# Fitting a minibinder to the helix and loop of an HNH domain protein

How does one small protein cover both oily and charged surfaces? This site, on an HNH domain-containing protein from unclassified Chloroflexota, combines a helix whose hydrophobic side chains lie among arginines with a loop bearing acidic and basic groups. A binder has to bury nonpolar surface without stranding charges away from water.

The target sequence: MLQWRVLEYLDAHPCVDCGMDDSVVLDFDHRGEKTAAVSTLVRQARTWSEVTAEIKKCEVRCANCHARRTAKEIRAYRVRLATMCA

The starting minibinder, 94 residues long: MSKKEKVLELLEELRSMLIQAAKDSGEEESSQAYENIEIVDSGISFIESNEDSSLTPEMFNVIAEMVEFSVASSNYDIDFDKFYEIIKKIKEIQ

Backbone model:
């Protein structure tokens, strides 16, 4: 039941960056403090309320856009840190 | 303990958690854990290259946020409760 509801959510939420709508390649990209992967909460048979609370920390991104965002953000942190010593 | 010593000890603890995650993971997941170890090591190197009096809470916060973001974006499991406890401690160093 929880697995079907999560798939239904992904089917309704294409990649926020590129619009990719094939749920097979969509990830939950965390924007906040991670308690667990959404898939872990589903596997543990948590309540839908708990699963949606974790989903609310996320944006949906396809695998490529997710990797691109991660690389971009890490680079931004490195630049910011480097400028503090100058 | 100095600010420098405090933050290095906490970063070394994070490093140890990630090394264990790499050992416990499959080949693909261990690659992400090793990438995150490199990020922690860059934070350690930044701290080591500065005198204690030059280190600011803002610097500690940036390093902690960078490590936090990178680990949260990865596909391997760790003890997230302990991980965020250590991150919080780094952010609280004055």
């Amino acid at each position: 039941m929880l697995q079907w509801r999560v798939l239904e959510y992904l089917d309704a939420h294409p990649c926020v960056d590129c619009g990719m709508d094939d749920s097979v390649v969509l990830d939950f990209d965390h924007r906040g403090e991670k308690t667990a992967a959404v898939s872990t909460l589903v596997r543990q048979a948590r309540t839908w309320s708990e699963v949606t609370a974790e989903i609310k920390k996320c944006e949906v991104r396809c695998a490529n856009c997710h990797a691109r965002r991660t690389a971009k953000e890490i680079r931004a942190y490195r630049v910011r840190l480097a400028t503090m010593c100058a | 303990m100095s600010k420098k010593e405090k933050v290095l000890e906490l970063l070394e603890e994070l490093r140890s958690m990630l090394i264990q995650a790499a050992k416990d993971s499959g080949e693909e997941e261990s690659s992400q854990a090793y990438e995150n170890i490199e990020i922690v090591d860059s934070g350690i190197s930044f701290i080591e290259s500065n005198e204690d009096s030059s280190l600011t809470p803002e610097m500690f916060n940036v390093i902690a946020e960078m490590v936090e973001f990178s680990v949260a974006s990865s596909n391997y499991d760790i003890d997230f409760d302990k991980f965020y406890e250590i991150i919080k401690k780094i952010k609280e160093i004055q």

All structures and outcomes here are computed, so the scores reflect predicted interfaces and no measured affinity. Each design is compared with the parent sequence, the best so far, and its replacements carry forward only if it scores above that parent.

## The target's C-terminal helix and nearby loop

The first design combines E58V, M59V, V62D and I63M on binder helix 3. Glu58, Met59 and Val62 rest against target Met84, Val62 also meets target Arg80 and Leu81, and Ile63 touches Leu81. It scores far below the parent sequence, and no reliable binding mode emerges. Burying aspartate in a hydrophobic patch is one plausible cause among the four changes.

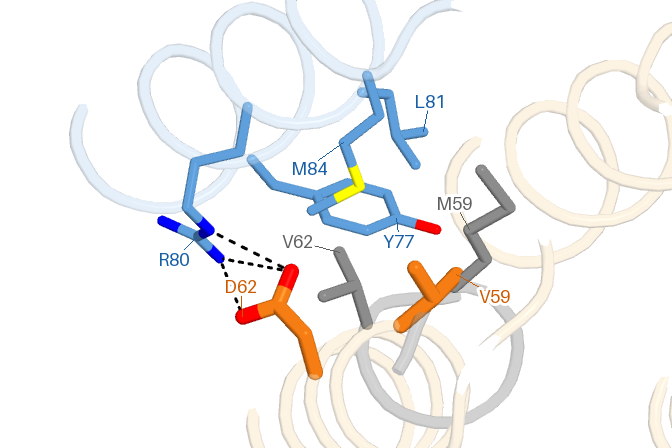
V62D and M59V near target Tyr77, Arg80, Leu81 and Met84, with old side chains gray, new ones orange and target residues blue. These views use one predicted model apiece and draw its polar contacts as dashes; a bond that most other predictions lack is treated as absent in the text.

Next come M66A, S70N, A72E and S73N. Binder Met66 lies against target Tyr77, Ala72 makes a backbone hydrogen bond to target Lys34, and the serines graze target Ile74, His66 and Thr70. The result is about level with the parent. Ala66 and Glu72 keep the old contacts and Asn73 hydrogen-bonds to target His66, which may explain the tolerance.

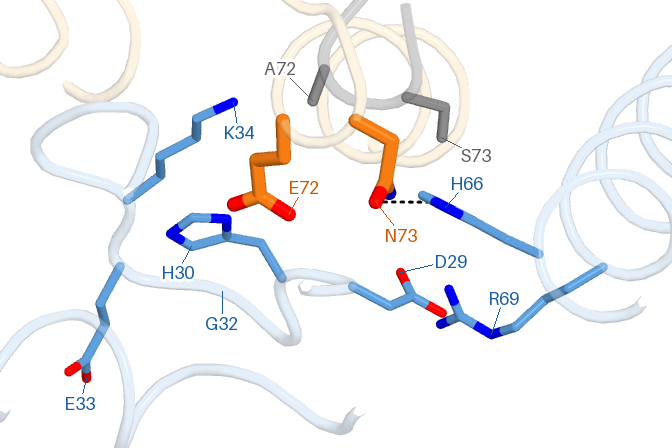
A72E and S73N near target Gly32, Glu33, Lys34 and His66.

E65I replaces a binder glutamate that leans on target Tyr77. This design scores below the parent. Isoleucine still meets the ring, so packing does not explain the drop; an acid may better suit nearby target Arg80.

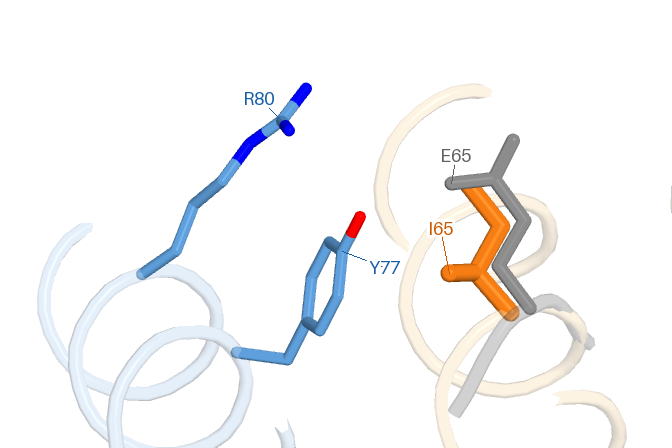
E65I beside target Tyr77 and Arg80.

On binder helix 2, I39V shortens a side chain touching target Ile74. The score is essentially unchanged, and Ile39 stays. Valine reaches the same partner, suggesting that the extra carbon matters little.

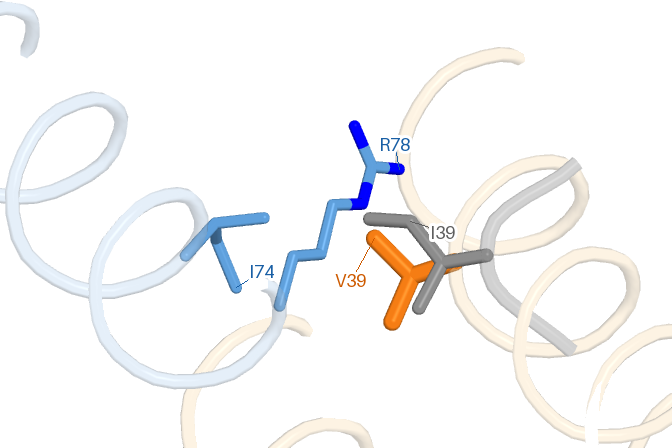
I39V beside target Ile74 and Arg78.

A72F puts a ring on the binder residue whose backbone bonds to target Lys34. It scores below the parent sequence. Phenylalanine spreads across target Gly32, Glu33 and Lys34 but loses the hydrogen bond, probably a poor trade on so polar a loop.

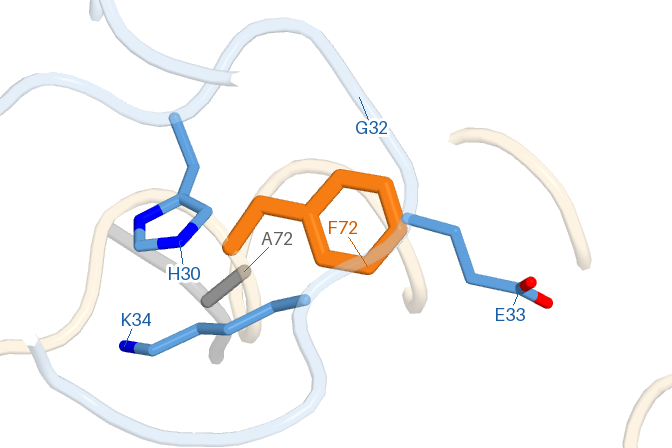
A72F beside target His30, Gly32, Glu33 and Lys34.

## Around target Leu81 and Tyr77

I63N places an amide where binder Ile63 meets target Leu81, and the design scores below the parent. Asparagine hardly reaches the leucine, which offers no side-chain hydrogen bond in return. The position seems to need nonpolar contact.

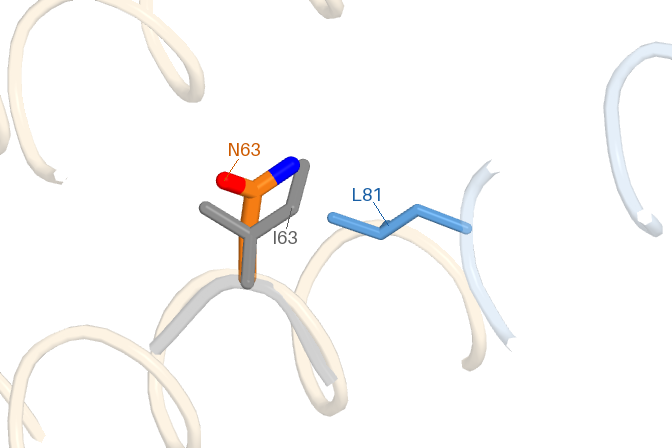
I63N beside target Leu81.

S42D, I63W, E65Y and M66S arrive together. In the parent, Ser42 hydrogen-bonds to target Arg78, Ile63 contacts target Leu81, and Glu65 and Met66 touch target Tyr77. The score falls far below the parent's, with no dependable placement of the binder. Crowding by the two new aromatic groups is possible, but no single replacement can be blamed.

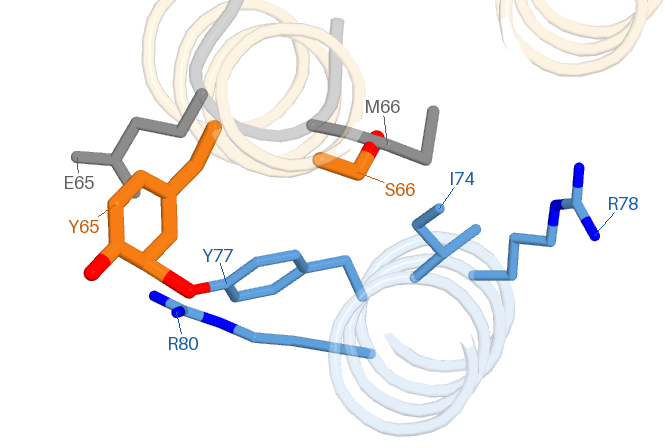
M66S and E65Y near target Ile74, Tyr77, Arg78 and Arg80.

I63V trims one carbon from the binder isoleucine facing target Leu81. It scores above the parent, so Val63 carries forward. Valine keeps the contact, and binder Met66 now reaches Leu81 too, although Ile39 loses its packing against target Ile74. A smaller side chain that remains hydrophobic may let its neighbors settle around the leucine.

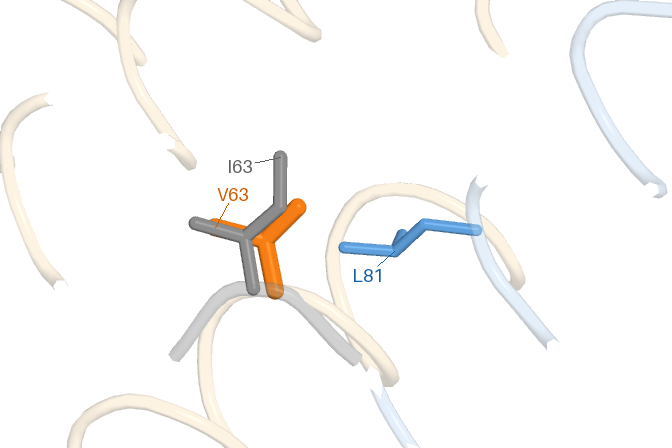
I63V beside target Leu81.

The next design makes N50D, V63I, M66E and A72N. Binder Asn50 skims target Cys85, Val63 and Met66 share target Leu81, Met66 also meets target Tyr77, and Ala72 bonds to target Lys34. It scores below the new parent sequence. Glu66 lands near the like charge of target Glu73, Ile63 makes only glancing contact, and Asn72 bonds to the backbone of target Gly32 instead. Repulsion and looser packing may both contribute.

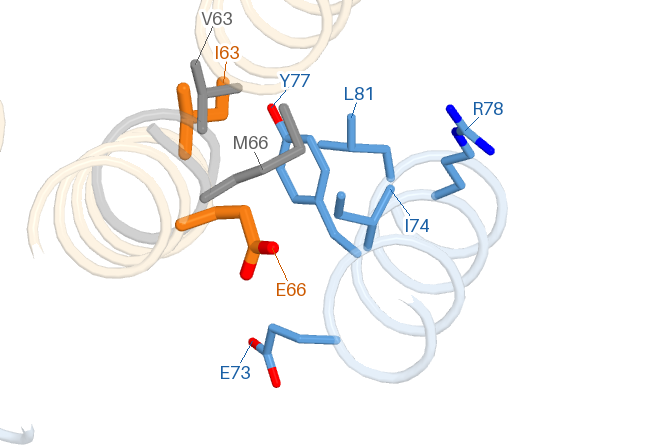
M66E and V63I near target Glu73, Tyr77 and Leu81.

## From the target's Lys34 loop to Ile74

S31Y and N36S change binder residues without lasting target contacts, while E68K and A72P, in the same design, change a glutamate near target Glu33 and the alanine bonded to target Lys34. Together they score below the parent. Lys68 forms a salt bridge with Glu33, but Pro72 touches Lys34 without the hydrogen bond. Proline lacks a backbone NH and strains helices, which could outweigh the new charge pair.

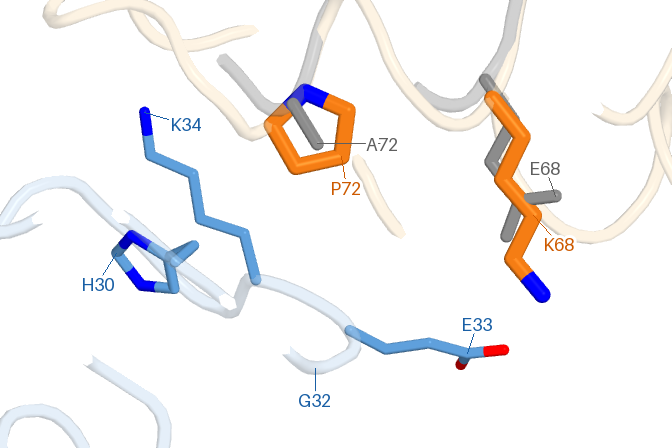
A72P and E68K near target His30, Gly32, Glu33 and Lys34.

A72D alone gives a negative charge to the binder position bonded to target Lys34. This scores far below the parent. Asp72 holds no consistent contact, and binder Phe69 loses its packing against target Arg69 and Thr70. The binder appears to shift, so the cost probably extends beyond one bond.

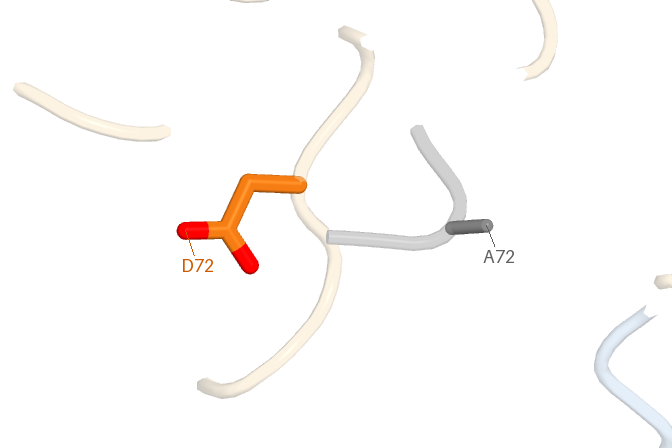
A72D, with the old binder laid onto the new pose and no target residue close enough to draw.

S70N enlarges a binder serine that just brushes target Ile74. The design comes in below the parent. Asn70 now presses against Ile74, while binder Ser73 loses its packing on target Thr70. An amide may be a poor partner for isoleucine, though the earlier group containing S70N tolerated it.

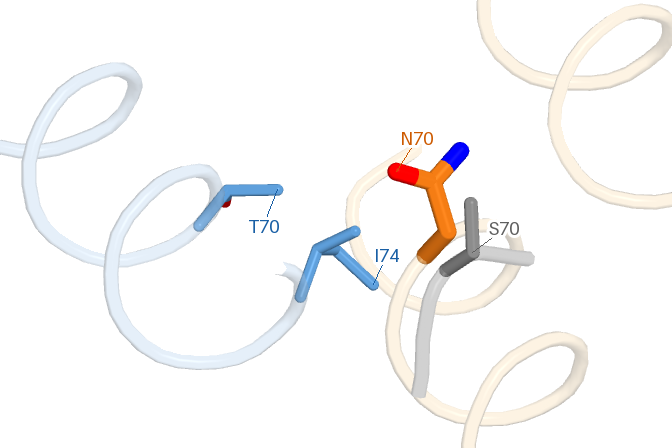
S70N beside target Thr70 and Ile74.

M66W replaces the binder methionine spanning target Tyr77 and Leu81. Its score is below the parent's. Tryptophan touches target Ile74, Tyr77, Arg78 and Leu81 and hydrogen-bonds to the Ile74 backbone. These richer contacts do not explain the decline; perhaps a rigid ring fits less easily than flexible methionine.

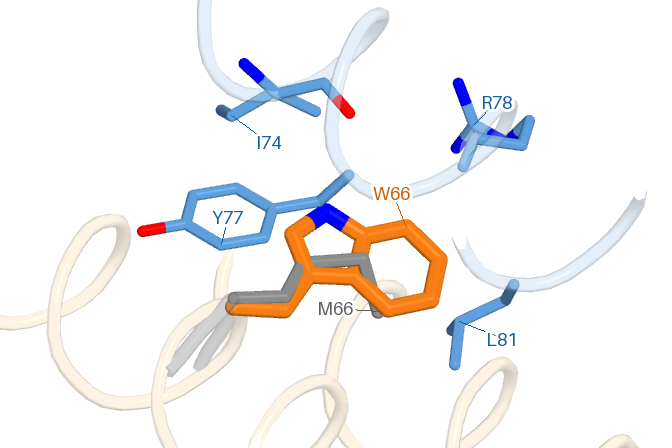
M66W among target Ile74, Tyr77, Arg78 and Leu81.

## The polar rim and the hydrophobic patch

G26P, S54D, A72D and F80M are tried as a set. Gly26 and Ser54 occupy binder loops with no stable target partner, Ala72 bonds to target Lys34, and Phe80, on helix 4, covers target Lys34 and Ala36. The design scores above the parent sequence, and all four replacements carry forward.

Pro26 now rests on target Arg43, while binder Glu29 forms a salt bridge with that arginine and a hydrogen bond with target Ser39. Met80 lies against target Lys34 and Thr35, and Asp54 grazes target Ala86. Asp72, so costly alone, keeps its backbone bond here, a sign that its effect depends on context. The wider interface may explain the gain, but no replacement can take sole credit.

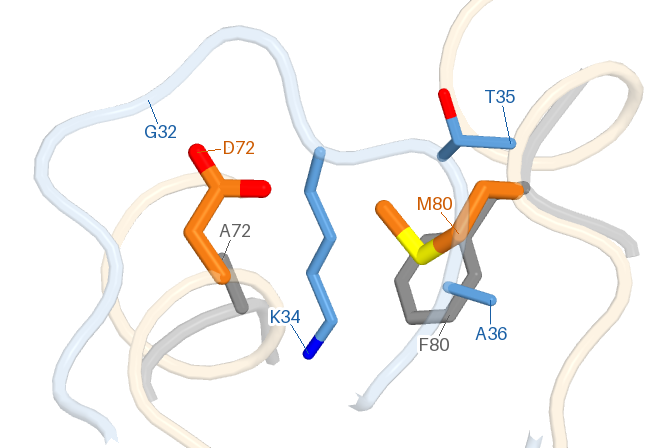
F80M and A72D near target Gly32, Lys34, Thr35 and Ala36.

Another design combines E38A, E58M, V71P and N75F. Binder Glu38 and Glu58 lightly touch target Arg78 and Met84, respectively; Val71 bonds through its backbone to target Lys34; and Asn75 skims target Phe28, Ala37, Ser39 and His66. It scores far below the parent. Met58 packs against Met84 and Pro71 keeps the bond, but Phe75 finds no partner and binder Pro26 and Glu29 let go of target Arg43. Binder Asp72 also nears target Asp29, suggesting an unfavorable rearrangement of the rim.

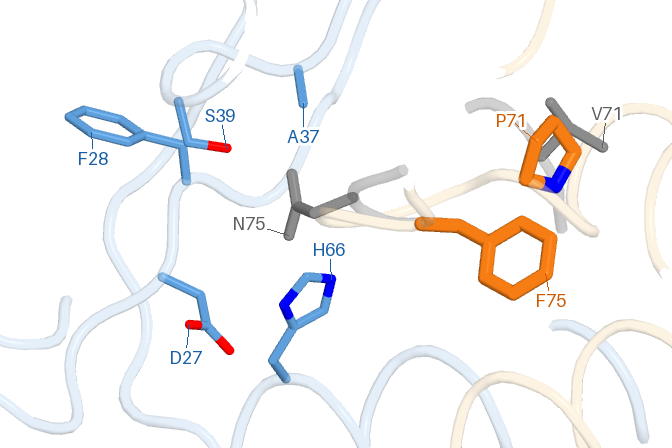
N75F and V71P near target Asp27, Phe28, Ala37, Ser39 and His66.

E29P, I39W, V62Q and V63Y alter both regions. Binder Glu29 holds target Ser39 and Arg43, Ile39 meets target Ile74, and the valines together cover target Arg80, Leu81 and Met84. The outcome is far below the parent, and the modelled complex is too uncertain to read. Removing a charge pair while adding bulk and polarity to the hydrophobic face is a likely cause.

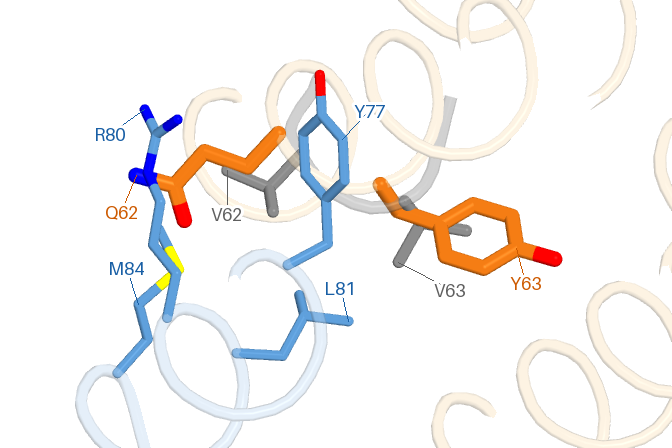
V62Q and V63Y, laid onto the earlier design's pose, near target Tyr77, Arg80, Leu81 and Met84.

E29T, N50A, V71E and D77W each replace a hydrogen-bonding binder residue. Glu29 and Asp77 both form salt bridges with target Arg43 and bond to target Ser39 and Thr40, respectively. Asn50 bonds to the backbone of target Ala86, and Val71 to target Lys34. This set scores far below the parent. Of the four new residues, only Glu71 keeps its contact, and leaving Arg43 without those acidic partners probably contributes.

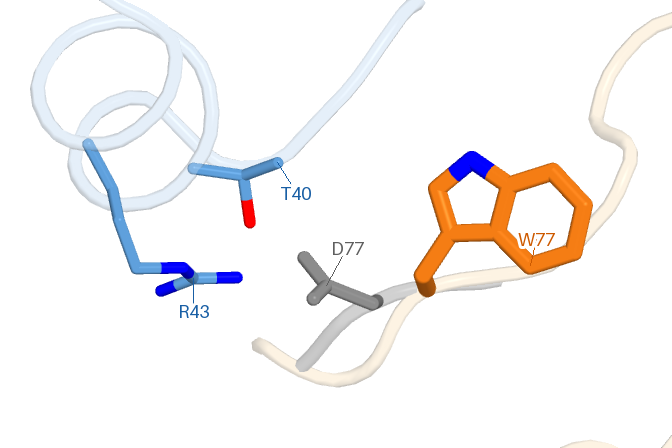
D77W beside target Thr40 and Arg43.

E68K reverses the charge of binder Glu68, which has no persistent contact in this parent but earlier sat near target Glu33. The design scores above the parent sequence and replaces it. Lys68 lies along Glu33 and forms a salt bridge, the likely source of the gain. The earlier group containing E68K may therefore have suffered from its other replacements or its different parent.

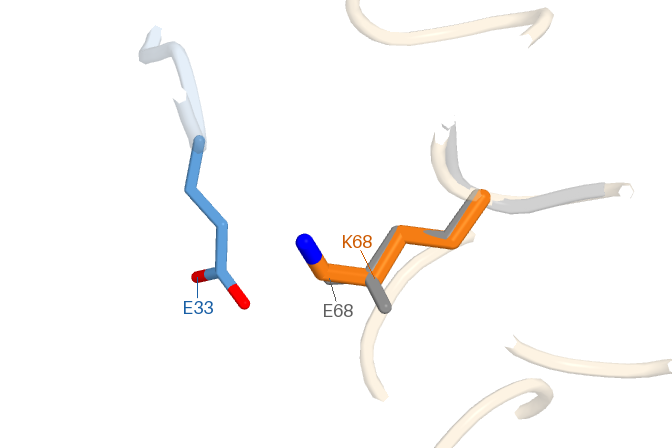
E68K beside target Glu33.

## What this target wants

The best design carries G26P, S54D, I63V, E68K, A72D and F80M. It scores far above the starting sequence, with a confidently predicted interface.

Its sequence: MSKKEKVLELLEELRSMLIQAAKDSPEEESSQAYENIEIVDSGISFIESNEDSDLTPEMFNVVAEMVKFSVDSSNYDIDMDKFYEIIKKIKEIQ

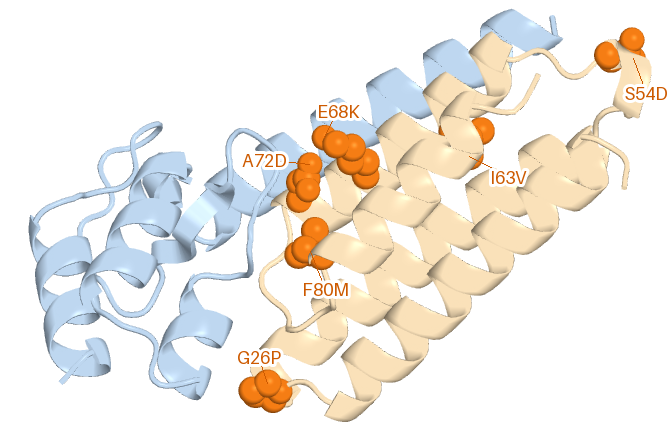
The whole final complex, with the target pale blue, the binder pale orange and side chains that differ from the start as orange spheres.

Along the target's C-terminal helix, the predictions favor a closely fitted hydrophobic face. Binder Phe46, Met59, Val62, Val63 and Met66 cover the stretch from target Tyr77 to Cys85, while binder Ile39 and Phe69 meet target Ile74. Valine does best among the residues tried at binder position 63, isoleucine or valine serves at 39, glutamate outperforms isoleucine at 65, and methionine outperforms tryptophan at 66.

At the rim, they favor complementary charges and hydrogen bonds: binder Lys68 opposite target Glu33, binder Glu29 and Asp77 near target Arg43, and backbone bonds from binder positions 71, 72 and 74 to target Lys34. They argue against polar or bulky replacements around target Leu81, an acid facing target Glu73, and changes at binder position 72 that sacrifice its backbone bond.